Engineer: The surface this binder covers is a patch of loops, edged by strand and helix, on the archaeal 50S ribosomal protein L30.

The target sequence is: MMIAIRVRGKVGLRKGIIDTFKMLRMERSHSAVLLPENPIYRGMIKKVKDYTVFGNINDETLKELLKKRLVRKDKAEVSDKLVDKVIKNLKEGKLLKDVEEIKPVIRLHPPRGGFRGKGIKKAFKQGGVLGFRESVDELVKKMM

The starting binder, a 63-residue miniprotein, is: DREELRDIEGEAQTLAFIMGPDAEGQRLYRLTKRAARRGNLRRAKRTLLLVWAEYFRWKAANQ

Predicted starting complex, target first:
């Protein structure tokens, strides 16, 4: 399961980047979407990759994230059954928008605790995409 | 205005977290945070641009 997190605000973006974020429903900084692994979504994420954190999220982190940050359209409380329904739909290759009861995007906070010399440091010591991907679950846990 | 300043600070915080131990990234984040906390929108925006510039330099250096 892939997650994409928008970092960049609206200032100074080219039209193509703005349009791609609109197509992804990522219209604010720190908005996140859960995407099936297919070429179309990877292509869209490639267009905005300089302004996003993108990687795989494990099932444990995904469940925690949805329990904490999933929002119903009617703003009622989110049940464990609804979370399980959303996870099932995502694993079948559907999107958040395919579940009518919920808002189709997740809002996150900036990472709690900040950098203090040992936070996400280990993942980034190897540099590049691999280290970044290894830290996605930990980053998400600090942003939820 | 308060929301925009909060968003600017958060954006800089996230970039600084990603850059980790990068000393210039941490310094520029602190400048952005100070400007945002003082309500100085113009300076907060300017320093945020510097955080982005350092992020791209850091990313290129860490390939």
């Amino acid at each position: 399961m892939m997650i994409a997190i928008r970092v960049r605000g609206k200032v100074g973006l080219r039209k193509g980047i703005i349009d791609t974020f609109k197509m992804l429903r990522m219209e604010r900084s720190h908005s996140a979407v859960l995407l099936p692994e297919n070429p179309i979504y990877r292509g869209m994420i490639k267009k905005v990759k300089d302004y996003t954190v993108f990687g795989n999220i494990n099932d444990e982190t995904l469940k925690e994230l949805l329990k904490k940050r999933l929002v119903r359209k009617d703003k009622a409380e989110v049940s464990d059954k609804l979370v399980d329904k959303v996870i099932k739909n995502l694993k079948e290759g559907k999107l958040l928008k395919d579940v009518e009861e919920i808002k189709p995007v997740i809002r996150l906070h900036p990472p709690r605790g900040g950098f203090r010399g040992k936070g996400i440091k280990k993942a980034f010591k190897q540099g590049g995409v691999l280290g970044f991907r290894e830290s996605v679950d930990e980053l998400v846990k600090k942003m939820m | 205005d308060r929301e925009e300043l909060r968003d600017i600070e958060g954006e800089a915080q996230t970039l600084a977290f990603i850059m980790g131990p990068d000393a210039e990234g941490q310094r520029l984040y602190r400048l952005t945070k100070r400007a945002a906390r003082r309500g100085n929108l113009r300076r907060a925006k300017r320093t945020l641009l510097l955080v982005w510039a350092e992020y791209f330099r850091w990313k290129a250096a860490n390939q």

How does it sit there?

Analyst: Its first and third helices lie against the patch, with a little contact from the second helix and the loop leading into it. Every structure and outcome I describe is computed, and none has been confirmed by experiment.

Engineer: Does F to L at position 17 make the binder less effective?

Analyst: Yes, it is predicted to be far less effective. F17, on the binder's first helix, rests among target P111, G114, I120, L139 and K142. Leucine keeps the hydrophobic character without the flat ring, and the variant has no reliable placement on the target.

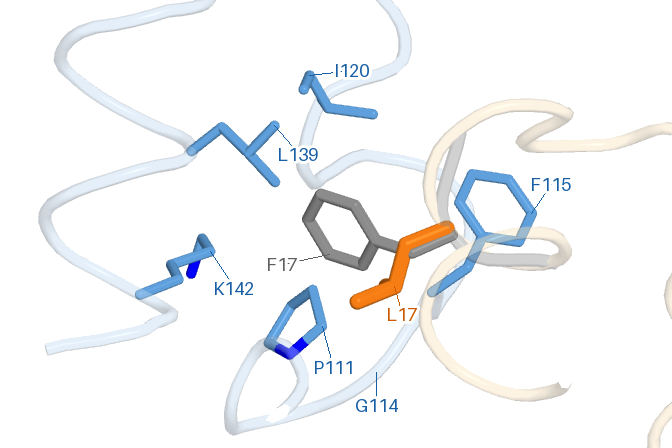
F to L at position 17, overlaid on the earlier pose, with the old side chain gray, the new one orange, and target residues including P111, I120 and L139 blue. Only one of the repeated predictions is pictured each time, with dashes for its possible hydrogen bonds; the text goes by what most predictions agree on, which may be fewer bonds.

Engineer: Is F to I at position 17 better, worse or the same as the best design so far?

Analyst: Much worse, by prediction. Isoleucine branches close to the backbone and may fit poorly between target P111 and L139, though the modelled complex is too uncertain to show that.

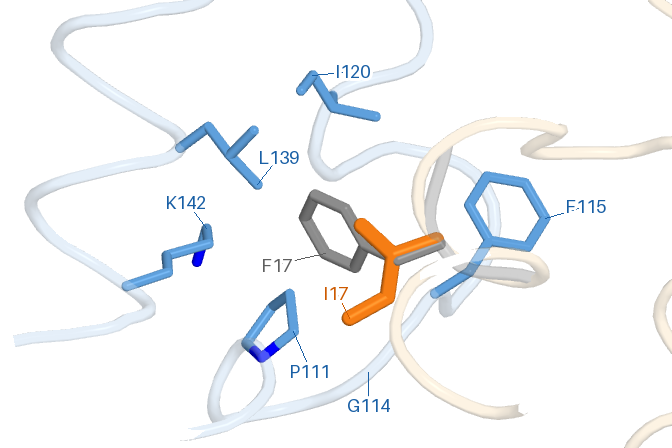
F to I at position 17, overlaid on the earlier pose near target P111, I120 and L139.

Engineer: What's the verdict on G to V at position 20?

Analyst: Unfavorable, with much weaker binding expected. G20, in the loop after the binder's first helix, only grazes target F115. Valine adds bulk and restricts the backbone, which may spoil the turn. No dependable binding arrangement emerges.

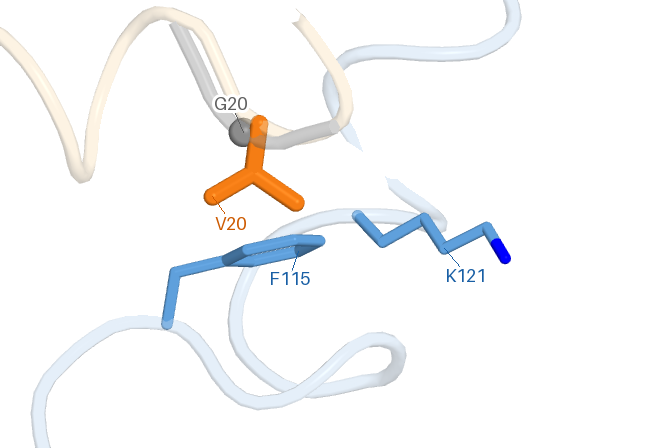
G to V at position 20, overlaid on the earlier pose near target F115 and K121.

Engineer: Does P to S at position 21 disrupt association with the target?

Analyst: Yes, predicted association is badly disrupted. P21, in the same binder loop, lies against target F115. Proline offers a rigid, nonpolar surface to an aromatic ring, and serine offers neither quality. That may be why the variant finds no clear position.

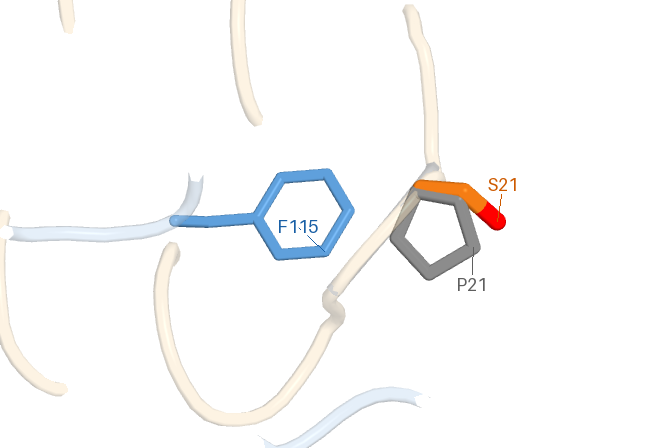
P to S at position 21, overlaid on the earlier pose beside target F115.

Engineer: Which way does E to R at position 11 shift affinity?

Analyst: Downward; predicted affinity drops sharply. E11, on the binder's first helix, contacts target V7 and R8 and hydrogen-bonds to the backbone of G9. Arginine cannot accept a hydrogen bond as glutamate does, and it brings positive charge near R8. Either could matter, but the new contacts are unresolved.

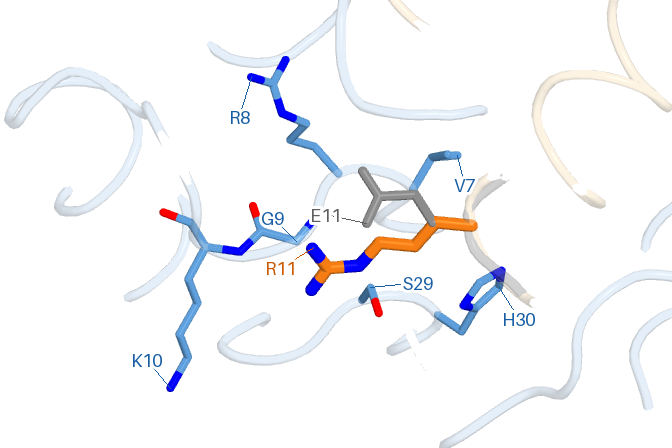
E to R at position 11, overlaid on the earlier pose near target V7, R8 and G9.

Engineer: I to V at position 18 would impair recognition of the target. True?

Analyst: True, modelled recognition suffers greatly. I18, near the end of the binder's first helix, leans on target F124. Valine is a carbon shorter and may not reach far enough into this hydrophobic area. The variant's placement becomes doubtful.

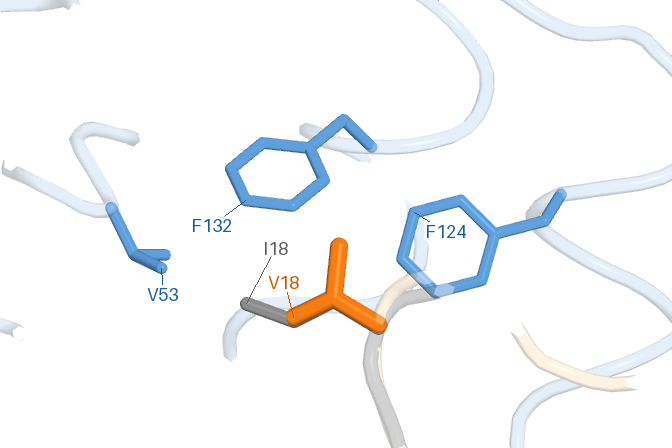
I to V at position 18, overlaid on the earlier pose near target V53, F124 and F132.

Engineer: Does G to L at position 10 reduce the binder's effectiveness?

Analyst: Yes, a large reduction is predicted, and no convincing complex forms. G10 just brushes target H30 and P110. Having no side chain probably lets the first helix approach closely here, and leucine would push it away.

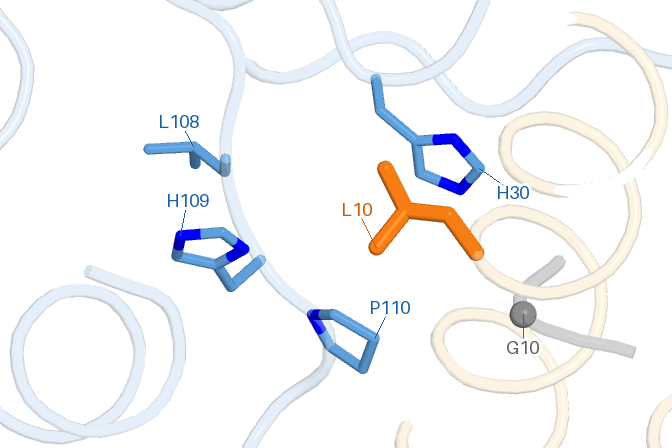
G to L at position 10, near target H30, H109 and P110.

Engineer: How does Q to R at position 26 compare with the best design so far?

Analyst: It is predicted to be far worse. Q26, on the binder's second helix, lies against target F115. Arginine can also pair well with an aromatic ring, so that contact alone doesn't explain why the variant fails to settle on the target.

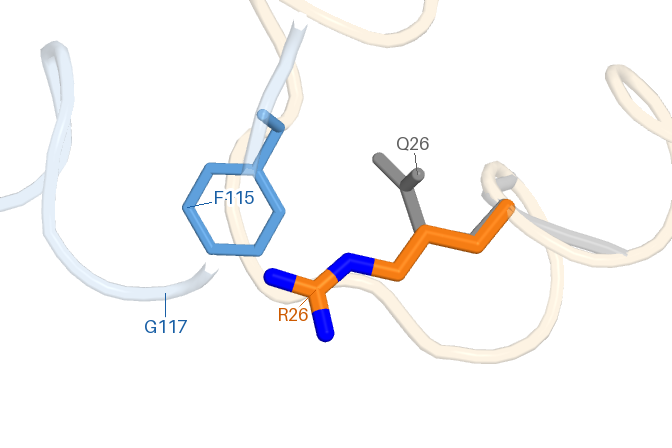
Q to R at position 26, overlaid on the earlier pose near target F115 and G117.

Engineer: What's the binding verdict on F to Y at position 17?

Analyst: Unfavorable, with much weaker computed binding. Tyrosine keeps the ring but adds a hydroxyl, which may be hard to accommodate near target I120 and L139. That is an inference, since the docking is unreliable.

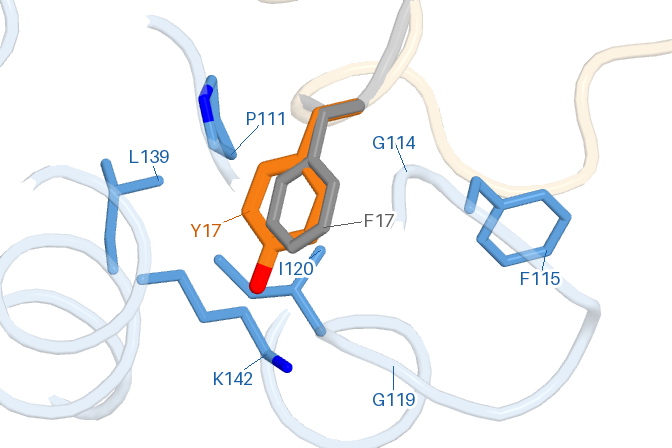
F to Y at position 17, overlaid on the earlier pose near target P111, I120, L139 and K142.

Engineer: Does F to M at position 17 disrupt association?

Analyst: Yes, severely, according to the prediction. Methionine is flexible and hydrophobic, yet it yields no trustworthy complex. In this starting design, hydrophobicity alone seems insufficient to replace the ring's fit against target P111 and its neighbors.

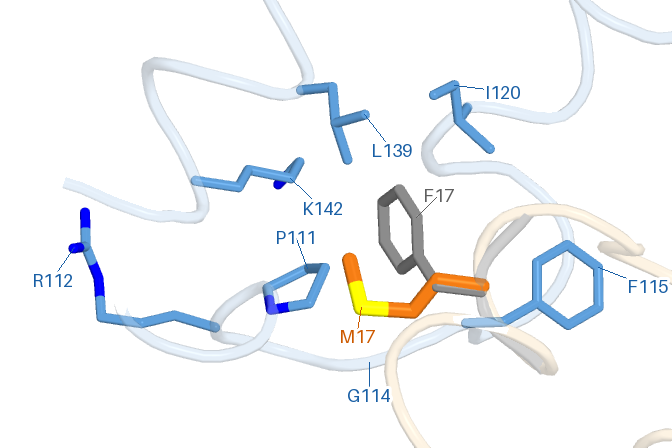
F to M at position 17, overlaid on the earlier pose near target P111, I120 and L139.

Engineer: In which direction does K to A at position 59 move affinity?

Analyst: Upward; predicted affinity rises. K59, on the binder's third helix, forms a salt bridge with target D50, whereas alanine only skims target V129. Elsewhere, binder E3 gains packing against target R28, and binder E11 loses its contact with target V7. Exposed salt bridges are often worth little, and a small, helix-favoring residue may let the binder seat better, though the contacts don't establish that. This becomes the best design so far, and A59 carries forward.

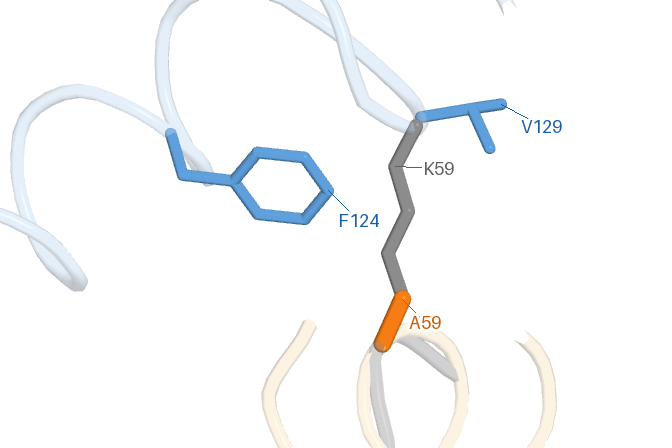
K to A at position 59, with the old binder overlaid on the new pose near target F124 and V129.

Engineer: With A59 in place, F to S at position 17 would impair recognition. True?

Analyst: Not true; predicted recognition stays about steady. Here F17 sits against target P111, G113, I120, L139 and K142, while serine makes only glancing contact with P111, G114, F115 and I120. Binder I18 picks up target F124, and binder Q13 loses its hydrogen bond to the target's P111 backbone.

So the ring is not always essential. The A59 design may be more forgiving, or a small residue may avoid the misfit of larger substitutes. Both the background and the residue differ from the earlier variants, so I can't separate those explanations. F17 stays.

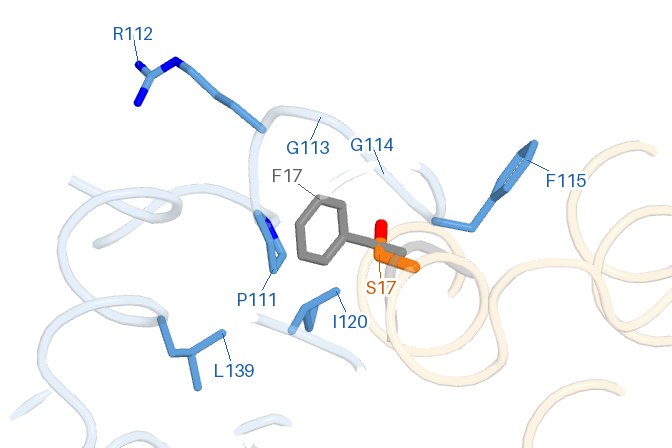
F to S at position 17, near target P111, G114, F115 and I120.

Engineer: Is the binder less effective with L to R at position 31?

Analyst: No, it is expected to be about equally effective. Neither residue at this second-helix position makes lasting contact with the target, which probably explains why the added charge is tolerated. The mutation is not kept.

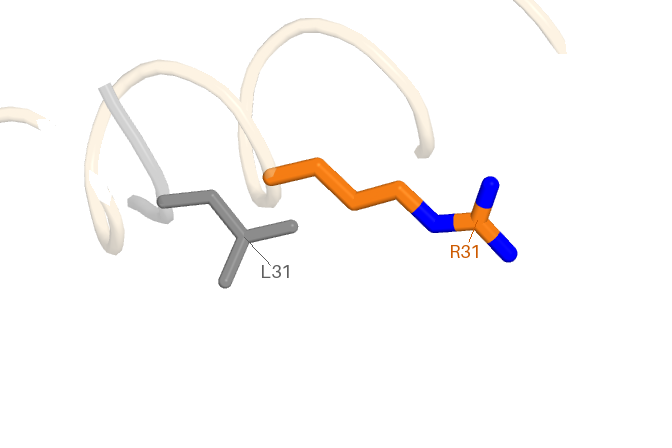
L to R at position 31, with no target residue close enough to be drawn.

Engineer: Is E to F at position 11 better, worse or the same as the best design so far?

Analyst: Far worse in the prediction, with no credible bound arrangement. Binder E11 still touches target R8 and bonds to the G9 backbone, a bond phenylalanine's side chain cannot make. Together with the arginine result, this suggests the site needs a hydrogen-bond acceptor, and that charge repulsion is not the whole explanation.

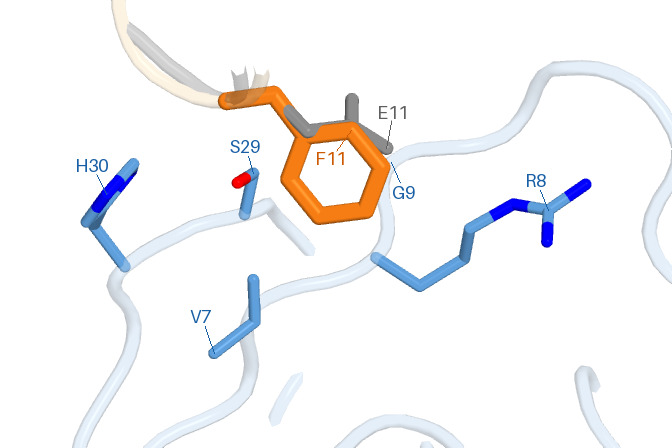
E to F at position 11, overlaid on the earlier pose near target R8, G9 and H30.

Engineer: What's your verdict on Q to F at position 13?

Analyst: Unfavorable; modelled binding is much weaker. Q13, on the first helix, packs against target P110 and hydrogen-bonds to the P111 backbone. Phenylalanine instead meets P111, R112 and F115, and binder A16 also reaches F115. Meanwhile, binder E3, P21 and K45 lose their packing with target R28, F115 and V11, respectively. The bulky ring seems to shift the binder, gaining local contact at the expense of the wider fit.

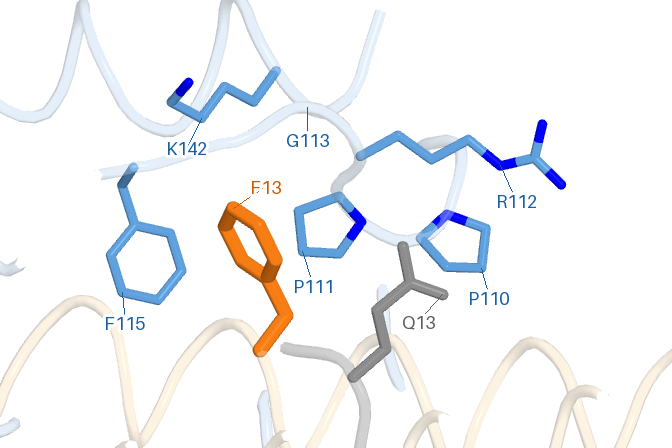
Q to F at position 13, near target P110, P111, R112 and F115.

Engineer: Does L to M at position 48 disturb association?

Analyst: No, computed association is essentially unaffected. L48, on the third helix, only grazes target V11. Methionine has no consistent target contact, while binder A59 settles against target V129. There seems to be little contact to lose here, and L48 stays.

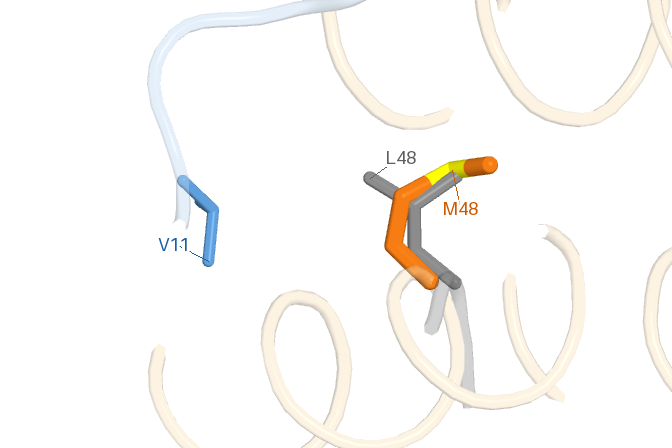
L to M at position 48, beside target V11.

Engineer: Which way does W to L at position 52 shift affinity?

Analyst: Downward; a large drop is predicted. W52, on the third helix, spans target V7, R8, Y51 and L130, and leucine retains only R8. Binder K45 also loses target V11 and binder F56 loses target D50, although binder I18 gains target V129. Tryptophan's broad ring probably anchors this helix across a surface that leucine cannot cover.

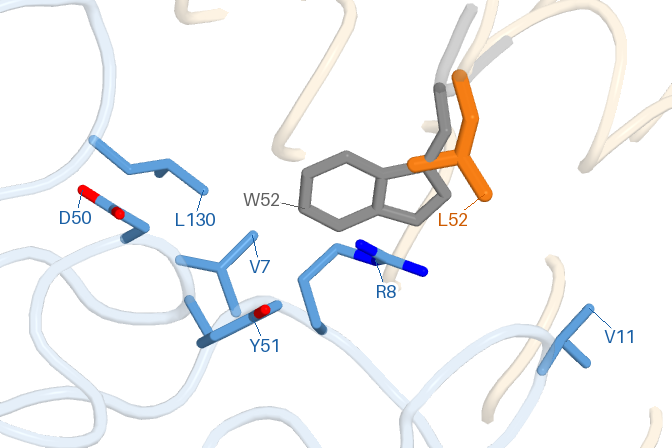
W to L at position 52, near target V7, R8, Y51 and L130.

Engineer: M for E at position 4, an E to M mutation, would impair recognition. True?

Analyst: Not true; expected recognition holds about level. Near the start of the first helix, neither glutamate nor methionine engages the target steadily, so losing the charge appears to matter little. E4 remains.

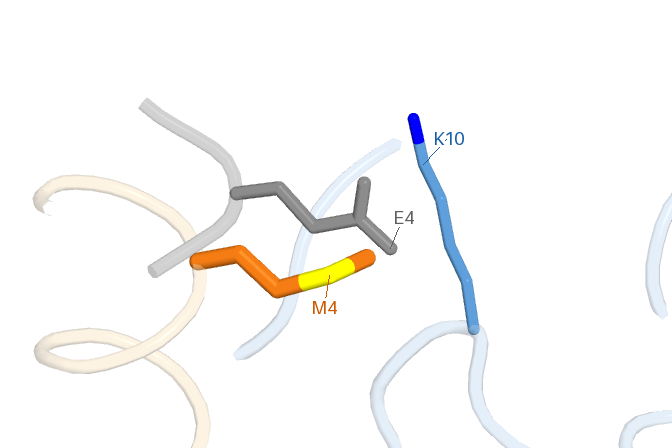
E to M at position 4, near target K10.

Engineer: Does I to F at position 18 make the binder less effective?

Analyst: No, it is predicted to be more effective. In the best design so far, I18 only lightly touches target V53, I120 and L130. Phenylalanine packs against V53, L130 and L139. Binder Q13 loses its bond to the target's P111 backbone and binder F17 loses target I120, but filling this hydrophobic space apparently outweighs both. That also fits the poor result with the smaller valine. F18 is kept.

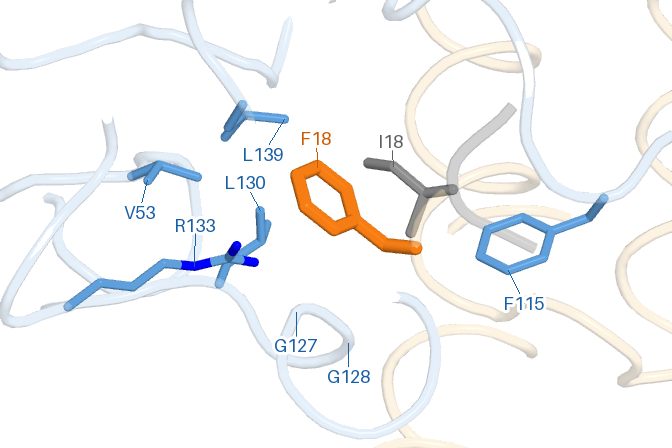
I to F at position 18, near target V53, L130 and L139.

Engineer: Which design is best overall?

Analyst: The one combining K to A at position 59 with I to F at position 18. It is predicted to bind far better than the start, with a confidently modelled interface.

Its sequence is: DREELRDIEGEAQTLAFFMGPDAEGQRLYRLTKRAARRGNLRRAKRTLLLVWAEYFRWAAANQ

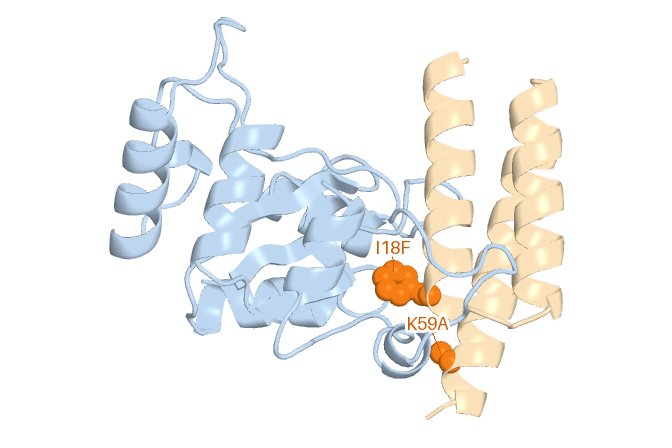
The final complex, with the target pale blue, the binder pale orange, and the changed side chains A59 and F18 as orange spheres.

Engineer: So what does this target want from a binder?

Analyst: The predictions favor large aromatic side chains at two binder positions: F18 against target V53, L130 and L139, and W52 across target V7, R8, Y51 and L130. Binder F17 packs beside target P111, although serine is tolerated there alongside A59. They also favor an acceptor like binder E11 for the target's G9 backbone, glycine at binder position 10, and alanine over lysine at 59. Around target F115, the binder does better keeping G20, P21 and Q26.

Other modelled contacts go untested, including the salt bridges from binder E3 and D7 to target R28, the hydrogen bond from binder T14 to target H30, and the packing of binder Y55 and W58 along target G128 to L130. Binder positions 4, 31 and 48 tolerate the substitutions tried. The predictions argue against shrinking the side chains at 18 and 52, adding bulk at 10, 13 or 20, and giving up the acceptor at 11.